# Fitting a nanobody to a bacterial 2'-5' RNA ligase

How does one binder cover greasy side chains, answer the charges beside them and satisfy an exposed stretch of backbone? That is the problem on this bacterial 2'-5' RNA ligase, where a helix bearing leucines and charged residues lies near a strand available for hydrogen bonding.

The target sequence is: MRKLLNELRNDLSLICPTHIQRPEEVFFPHITLVPEQSLYGVPWGPRIACISIKLWSRYAGTLEILRLGYEVEQRLYAFSPFSLKLMESSLHLLKDERTRLYKLRLKALLPGRNV

The starting nanobody is: QVQLQESGGGLVQAGGSLRLSCAASGGSHSSADSAWFRQAPGKAREFAAGISSDGSKTDYEDSVKGRFTISRDNAKNTMYLQMNSLKPEDTAVYYCAALWEVPSDPDEDTVIQMYWGKGTQVTVSS

Predicted complex (target, then binder):
């Protein structure tokens, strides 16, 4: 999990500032990586981890989040350090009517233990 | 249901021009930020140009700046891409995209729906 998150952060930082977990204060736009607490599979075999990727924008309108969201998807599609599958995506205007959020949920195959 | 239809693609010699159109039905461009994307053979789809719903803001990929002009005519419910000084590397399928904010409960976040056209082929011969 930690290696996966670091590799994703390094790659997605080429688009905009990318953080593991939600920072207290940030500039916009930025990306947050949110690991889910549960892993699936057996301890001695490959594990499935779920990660949410959140792209945050305060540009007036949708042009910025549209461009950057597409770049995130392209990089995830080409991401080779781990096997990734995009499960779902959605785009929202938050209740403050100022912040736009592009959410992606993905599954990653983590290697099993060598024991 | 919102539908987008591109037109105006074709074969053109390098240095030539084309004008693409994107007509909407079941929804209005005047309520949607819109964009043109393109996908060259063997490559991923990429952003080319975008325009705000009222036309006041535009954005362009660096490789097309100064050659492509995005515009809209909200009375005709149509978005356009004027492509000048075309190069062989502009060869791609061009897609119209539009984003509508779907009304929701005031206590919930607004969902933004993205709609795509079927694409129109642009081929630039050297």
């Amino acid at each position: 999990m930690r290696k996966l998150l670091n590799e994703l952060r390094n790659d997605l930082s080429l688009i905009c500032p990318t953080h593991i977990q939600r920072p207290e204060e940030v500039f916009f736009p930025h990306i947050t990586l949110v690991p889910e607490q549960s892993l699936y599979g057996v301890p001695w075999g490959p594990r499935i981890a779920c990660i949410s990727i959140k792209l945050w924008s305060r540009y007036a309108g949708t042009l910025e989040i549209l461009r950057l969201g597409y770049e995130v998807e392209q990089r995830l599609y080409a991401f080779s350090p781990f096997s990734l599958k995009l499960m779902e995506s959605s785009l929202h205007l938050l209740k403050d009517e100022r912040t736009r959020l592009y959410k992606l949920r993905l599954k990653a195959l983590l290697p099993g233990r060598n024991v | 249901q919102v539908q987008l239809q591109e037109s105006g693609g074709g074969l053109v010699q390098a240095g030539g021009s084309l004008r693409l159109s994107c007509a909407a039905s079941g929804g209005s461009h005047s309520s949607a930020d819109s964009a043109w994307f393109r996908q060259a053979p063997g490559k991923a789809r990429e952003f080319a140009a975008g325009i705000s719903s009222d036309g006041s803001k535009t954005d362009y990929e660096d490789s097309v700046k100064g050659r492509f002009t995005i515009s809209r005519d909200n009375a005709k419910n149509t978005m356009y891409l004027q492509m000048n000084s075309l190069k062989p590397e502009d060869t791609a399928v061009y897609y119209c995209a539009a984003l509508w904010e779907v009304p929701s409960d005031p206590d919930e976040d607004t969902v933004i729906q993205m709609y795509w056209g079927k694409g129109t082929q642009v081929t630039v011969s050297s």

Residues are numbered sequentially along each chain, not by an antibody scheme. The nanobody's CDR1, CDR2 and framework meet the target's helix, while CDR3 reaches from there to the strand at L91 to L93. All structures and outcomes here are computed rather than measured, so real binding may differ.

Each mutant is compared with its parent, the best design so far.

## D109W

Can tryptophan replace this CDR3 aspartate? D109W is predicted to impair binding severely. The parent's D109 rests against target L94 and hydrogen-bonds to the backbone of K95. Tryptophan is much larger and has no side-chain oxygen to accept such a bond, but the mutant cannot be placed reliably, so the cause is uncertain.

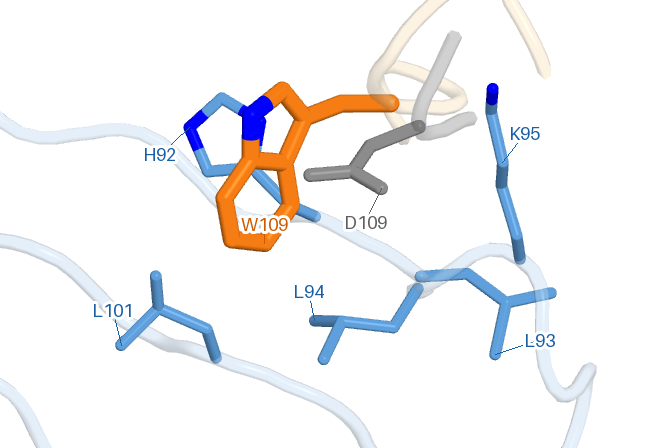
D109W, with the old side chain in gray, the new one in orange and target residues H92 to K95 and L101 in blue. Each close-up shows one of several predicted models, with close polar atoms joined by dashes; the text goes by what most predictions agree on, which may be fewer bonds.

## A35T+D59Q

What does A35T+D59Q do? Predicted binding is greatly reduced. In the parent, A35 in CDR1 only grazes target L66, while D59 in CDR2 forms a salt bridge with target R67. Neutral glutamine cannot keep that charge pairing, though either substitution could be responsible, and no dependable complex emerges.

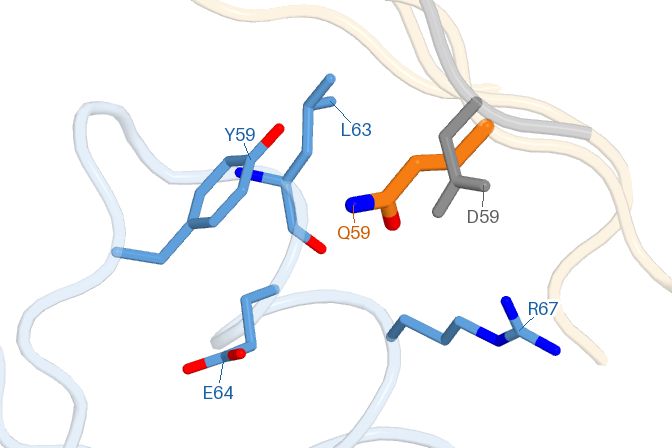
D59Q beside target Y59, L63, E64 and R67.

## T110I

How does isoleucine fare at CDR3 position 110? T110I is predicted to impair binding. Both residues touch target L93 and pair with its backbone. Elsewhere, however, target R100 loses its salt bridge to binder E101 and its contact with binder I112, suggesting that the loop shifts.

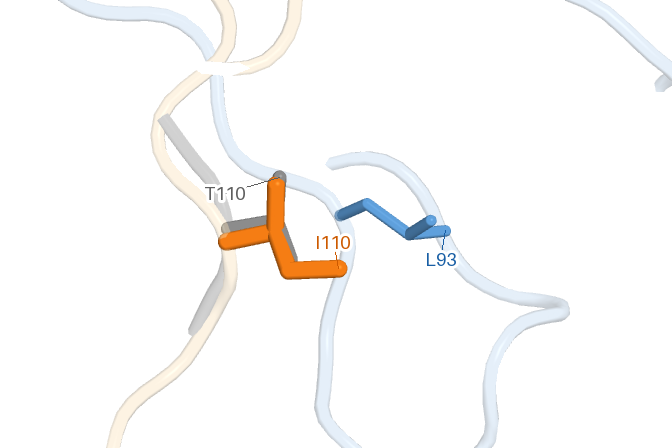
T110I next to target L93.

## D33N+I112V

What about the conservative pair D33N+I112V? Predicted binding falls sharply, leaving no trustworthy pose. The parent's D33, in CDR1, hydrogen-bonds to target T62, and its I112, in CDR3, nestles among target T62, L91, H92, L93 and R100. Asparagine removes a charge and valine fills less space; either might matter.

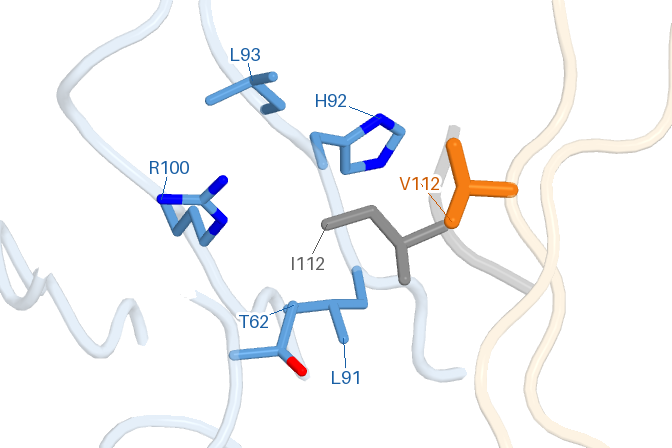
I112V, overlaid on the parent's pose, with target T62, L91 to L93 and R100.

## S34A

Does removing a CDR1 hydroxyl matter? With S34A, predicted binding is essentially unchanged. Serine and alanine both merely brush target L63, so the hydroxyl seems to offer the interface little. The parent is retained.

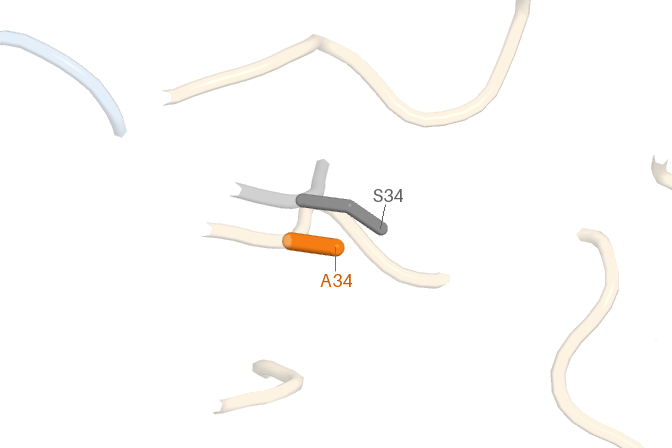
S34A, with no target residue near enough to draw.

## D59W+D109L

Can hydrophobic residues stand in for the aspartates at 59 and 109? D59W+D109L is predicted to impair binding heavily. Neither newcomer can reproduce the parent's salt bridge to target R67 or its hydrogen bond to the K95 backbone. Those are plausible causes, but the mutant's placement is too uncertain to tell.

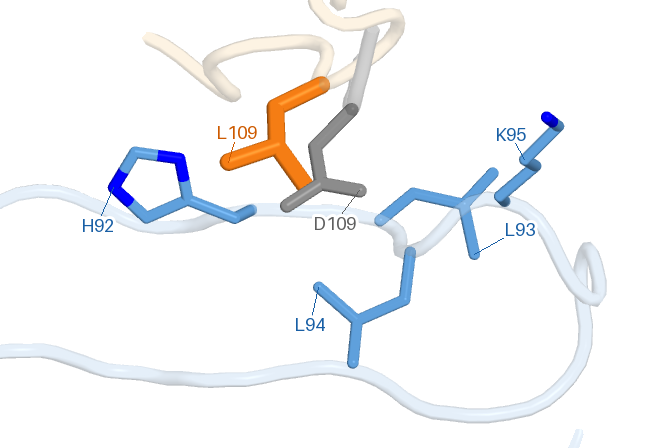
D109L alongside target H92 to K95.

## G50D+D109Y

What follows from G50D+D109Y? Predicted binding is much reduced, and the nanobody finds no settled position. G50 in CDR2 skims target L63, so aspartate might put a charge against a greasy surface. Tyrosine meanwhile removes the carboxylate that reaches the target's K95 backbone. The effects cannot be separated.

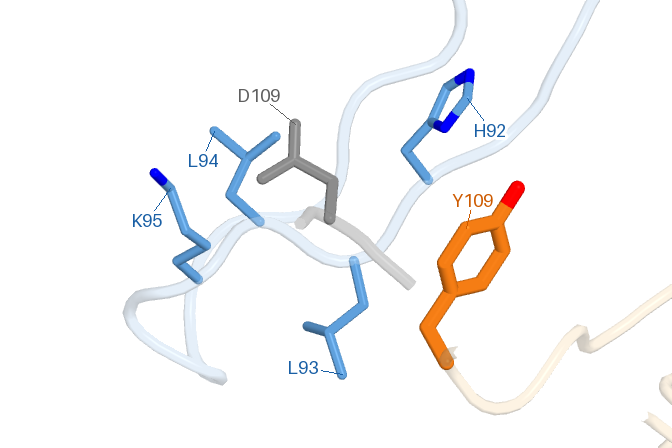
D109Y, superimposed on the parent's pose, near target H92 to K95.

## I51F+D59S

How does CDR2 respond to I51F+D59S? The pair is predicted to impair binding. Position 51 stays at the fringe of target L63, while S59 lies against L63 and gives up the salt bridge to target R67. That looks like a poor trade, although phenylalanine may contribute too.

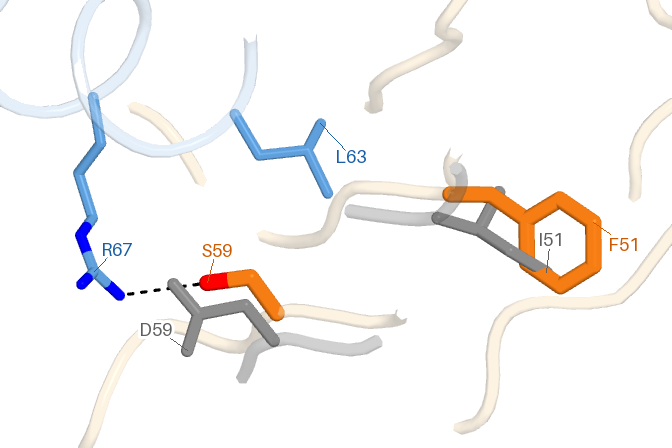
I51F and D59S with target L63 and R67.

## I112T

Does a polar residue suit position 112? I112T alone greatly reduces predicted binding and yields no reliable complex. Threonine branches like isoleucine but is smaller and carries a hydroxyl, probably a poor match for the space beside target L91 and L93.

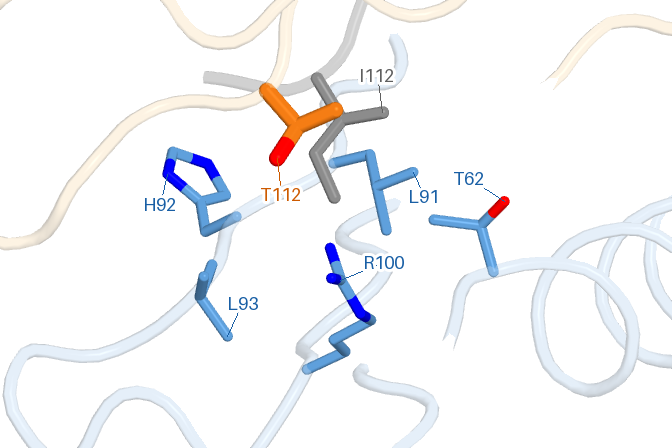
I112T among target T62, L91 to L93 and R100.

## D109V

What happens with a compact hydrophobe at 109? Predicted binding is reduced by D109V. Valine still leans on target L94 but loses the hydrogen bond to the K95 backbone, which suggests that packing alone does not replace what aspartate provides.

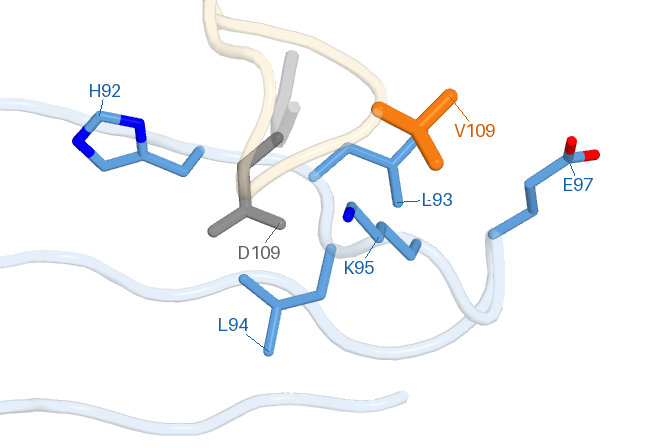
D109V near target H92 to K95 and E97.

## V111P

How does CDR3 take a proline? V111P is predicted to improve binding. Valine hardly reaches target L91 and H92, whereas proline sits against H92, and binder D109 gains contact with that histidine too. Proline's ring restricts the backbone and may steady its neighbors, T110 and I112, which pair with the target strand. This mutant becomes the parent.

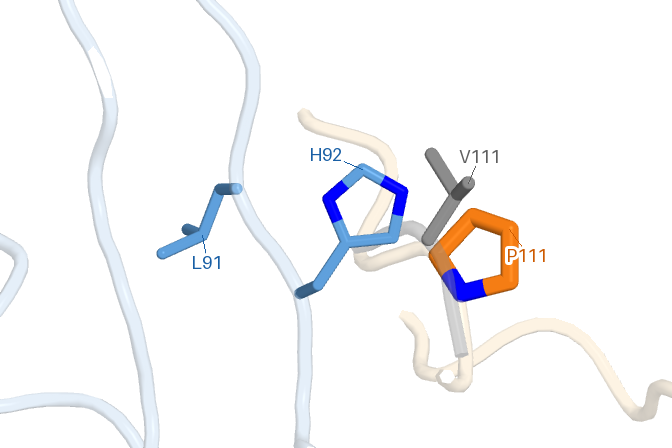
V111P beside target L91 and H92.

## L99F

Does an aromatic ring fit at CDR3 position 99? L99F is predicted to impair binding. Leucine touches target T62 and L66, but phenylalanine keeps only L66, and binder M114 loses its own contact with L66. The larger, flat side chain may disturb the packing around it.

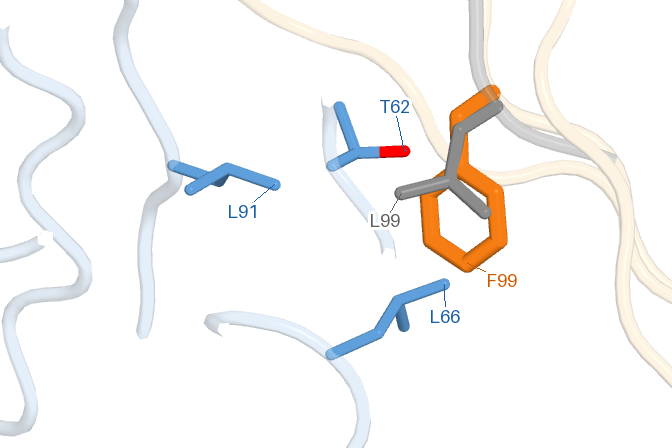
L99F with target T62, L66 and L91.

## D107H+D109Y

What if two CDR3 aspartates become aromatic? Predicted binding drops steeply with D107H+D109Y, and no credible pose results. D107 met target K95 through its backbone in the starting design. The parent's D109 touches target H92 and L94 and bonds to the K95 backbone. Losing D109 fits earlier results, but histidine's share is unknown.

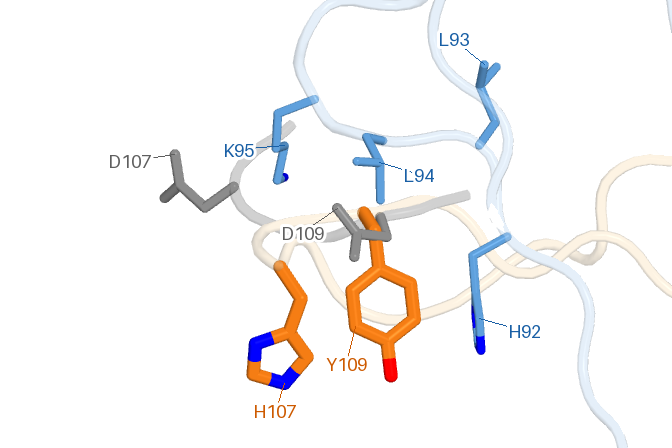
D107H and D109Y along target H92 to K95.

## S52G+I112M

What is the effect of S52G+I112M? Predicted binding is reduced. Position 52 in CDR2 remains marginal to target L63. M112 keeps the backbone bond to target L91 but loses contact with H92 and L93, perhaps because its unbranched shape fits less snugly. Binder L99 gains contact with target L91, while binder F37 loses target L66 and binder E101 loses its bridge to target R100. Neither substitution is tested alone.

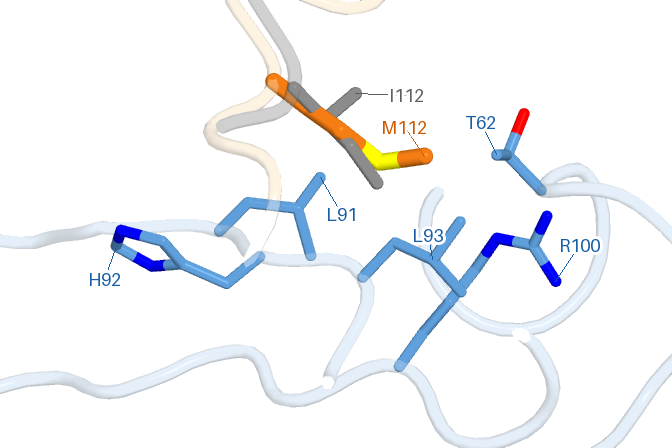
I112M among target T62, L91 to L93 and R100.

## D109A

How does alanine do at 109? D109A is predicted to impair binding. Contacts with target H92 and L94 survive, but the hydrogen bond to the K95 backbone disappears. Since alanine is small, this points to the missing carboxylate rather than crowding.

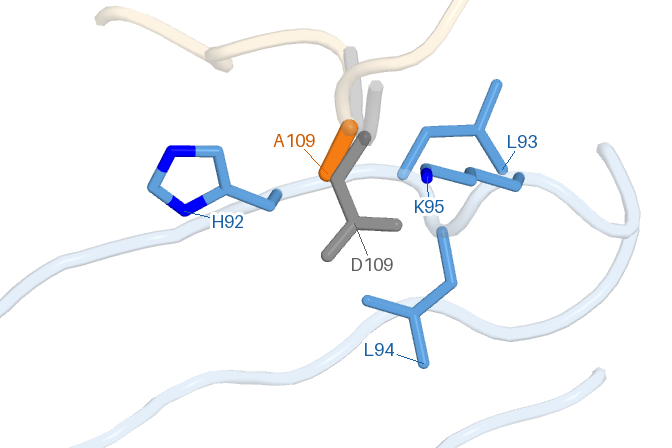
D109A beside target H92 to K95.

## M114R

What does a positive charge do at CDR3 position 114? Predicted binding is improved by M114R. The parent's methionine lies against target L66 and Y70. Arginine gives up Y70, keeps L66 and adds a salt bridge to target E73. Its hydrocarbon stem and charged tip appear to suit this boundary between greasy and acidic surface. M114R joins V111P in the parent.

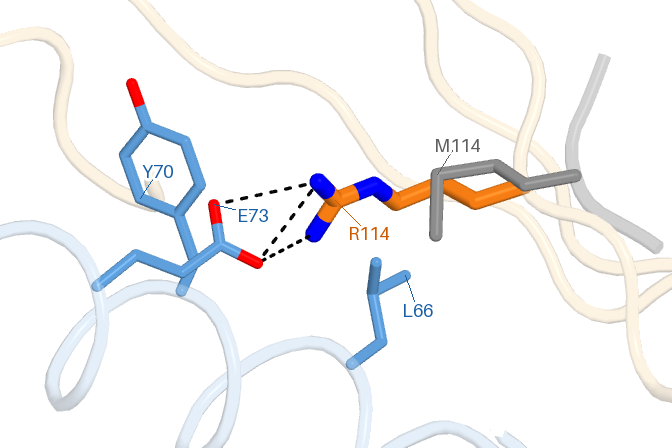
M114R with target L66, Y70 and E73.

## S34A with V111P+M114R in place

Does S34A behave differently in this parent? Predicted binding is again about the same. Either residue makes only glancing contact with target L63, and the parent stays as it is.

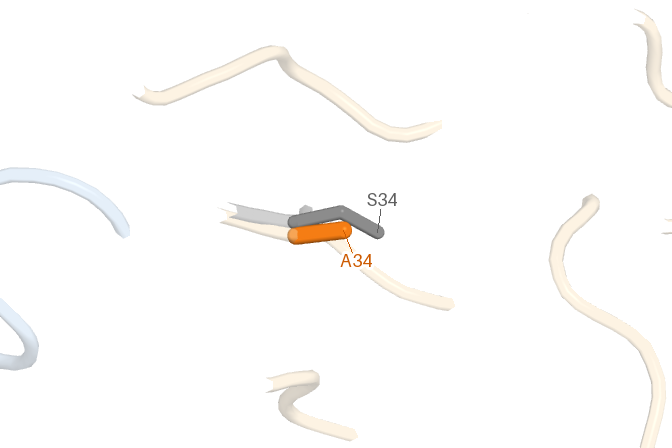
S34A, with no target residue within drawing distance.

## A32L+S34A

And when the CDR1 substitutions A32L+S34A come together? The pair is predicted to improve binding, and both are kept. Position 32 has no lasting target contact before or after, and A34 just brushes target L66 as well as L63.

The clearer changes lie elsewhere. Binder D33 swaps its hydrogen bond with the target's T62 side chain for one with the L63 backbone. The backbone of binder R45 gains a bond to target Y70, and binder K57 trades its bond to the target's A60 backbone for packing against target Y59. Since S34A alone is neutral, A32L seems necessary, perhaps by reshaping CDR1, though direct contacts do not explain its role.

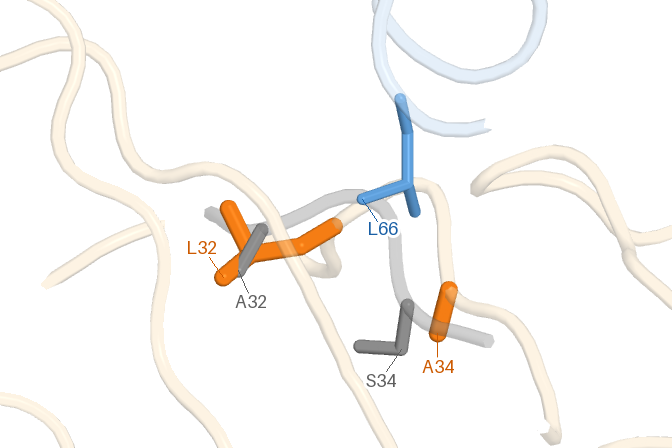
A32L and S34A with target L66.

## What this target wants from a binder

The best design carries A32L+S34A+V111P+M114R. Its predicted binding is far better than the starting nanobody's, and its interface is modelled with confidence.

Its sequence is: QVQLQESGGGLVQAGGSLRLSCAASGGSHSSLDAAWFRQAPGKAREFAAGISSDGSKTDYEDSVKGRFTISRDNAKNTMYLQMNSLKPEDTAVYYCAALWEVPSDPDEDTPIQRYWGKGTQVTVSS

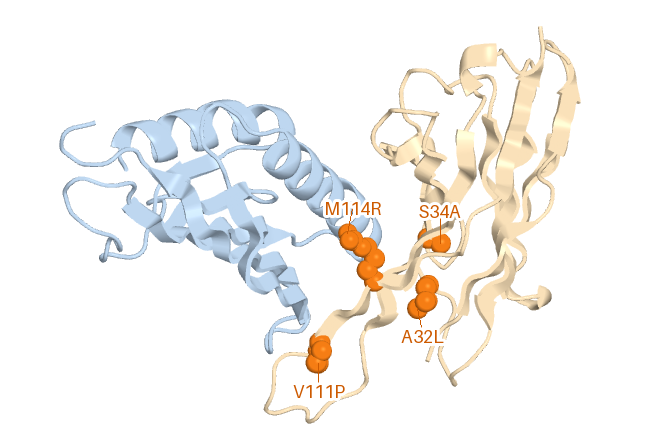
The whole final complex, with the target in pale blue, the binder in pale orange and the substituted side chains as orange spheres.

Along the target strand, the predictions favor a CDR3 that pairs backbone to backbone through T110 and I112, with proline between them against target H92. Isoleucine appears to supply the size, branching and hydrophobicity wanted at 112. At 109, aspartate reaches the target's K95 backbone, and every mutant lacking it fares worse.

On the helix, they favor leucine at binder position 99, against target T62, I65 and L66, and a long, positive side chain at 114 to reach target E73. Binder D33 bonds to backbone at the helix's start, where negative charge is generally welcome, and binder D59 pairs with target R67, although both are changed only in combinations. Leucine at 32 with alanine at 34 seems to help indirectly. The binder's framework aromatics F37, F47 and W116 also cover the helix, and its E101 pairs with target R100, but none of these is varied.

The predictions argue against replacing the interface aspartates with hydrophobes, putting a small polar residue at 112, or adding bulk at 99 or 110. They favor keeping the existing polar contacts while steadying the loop and matching nearby charge.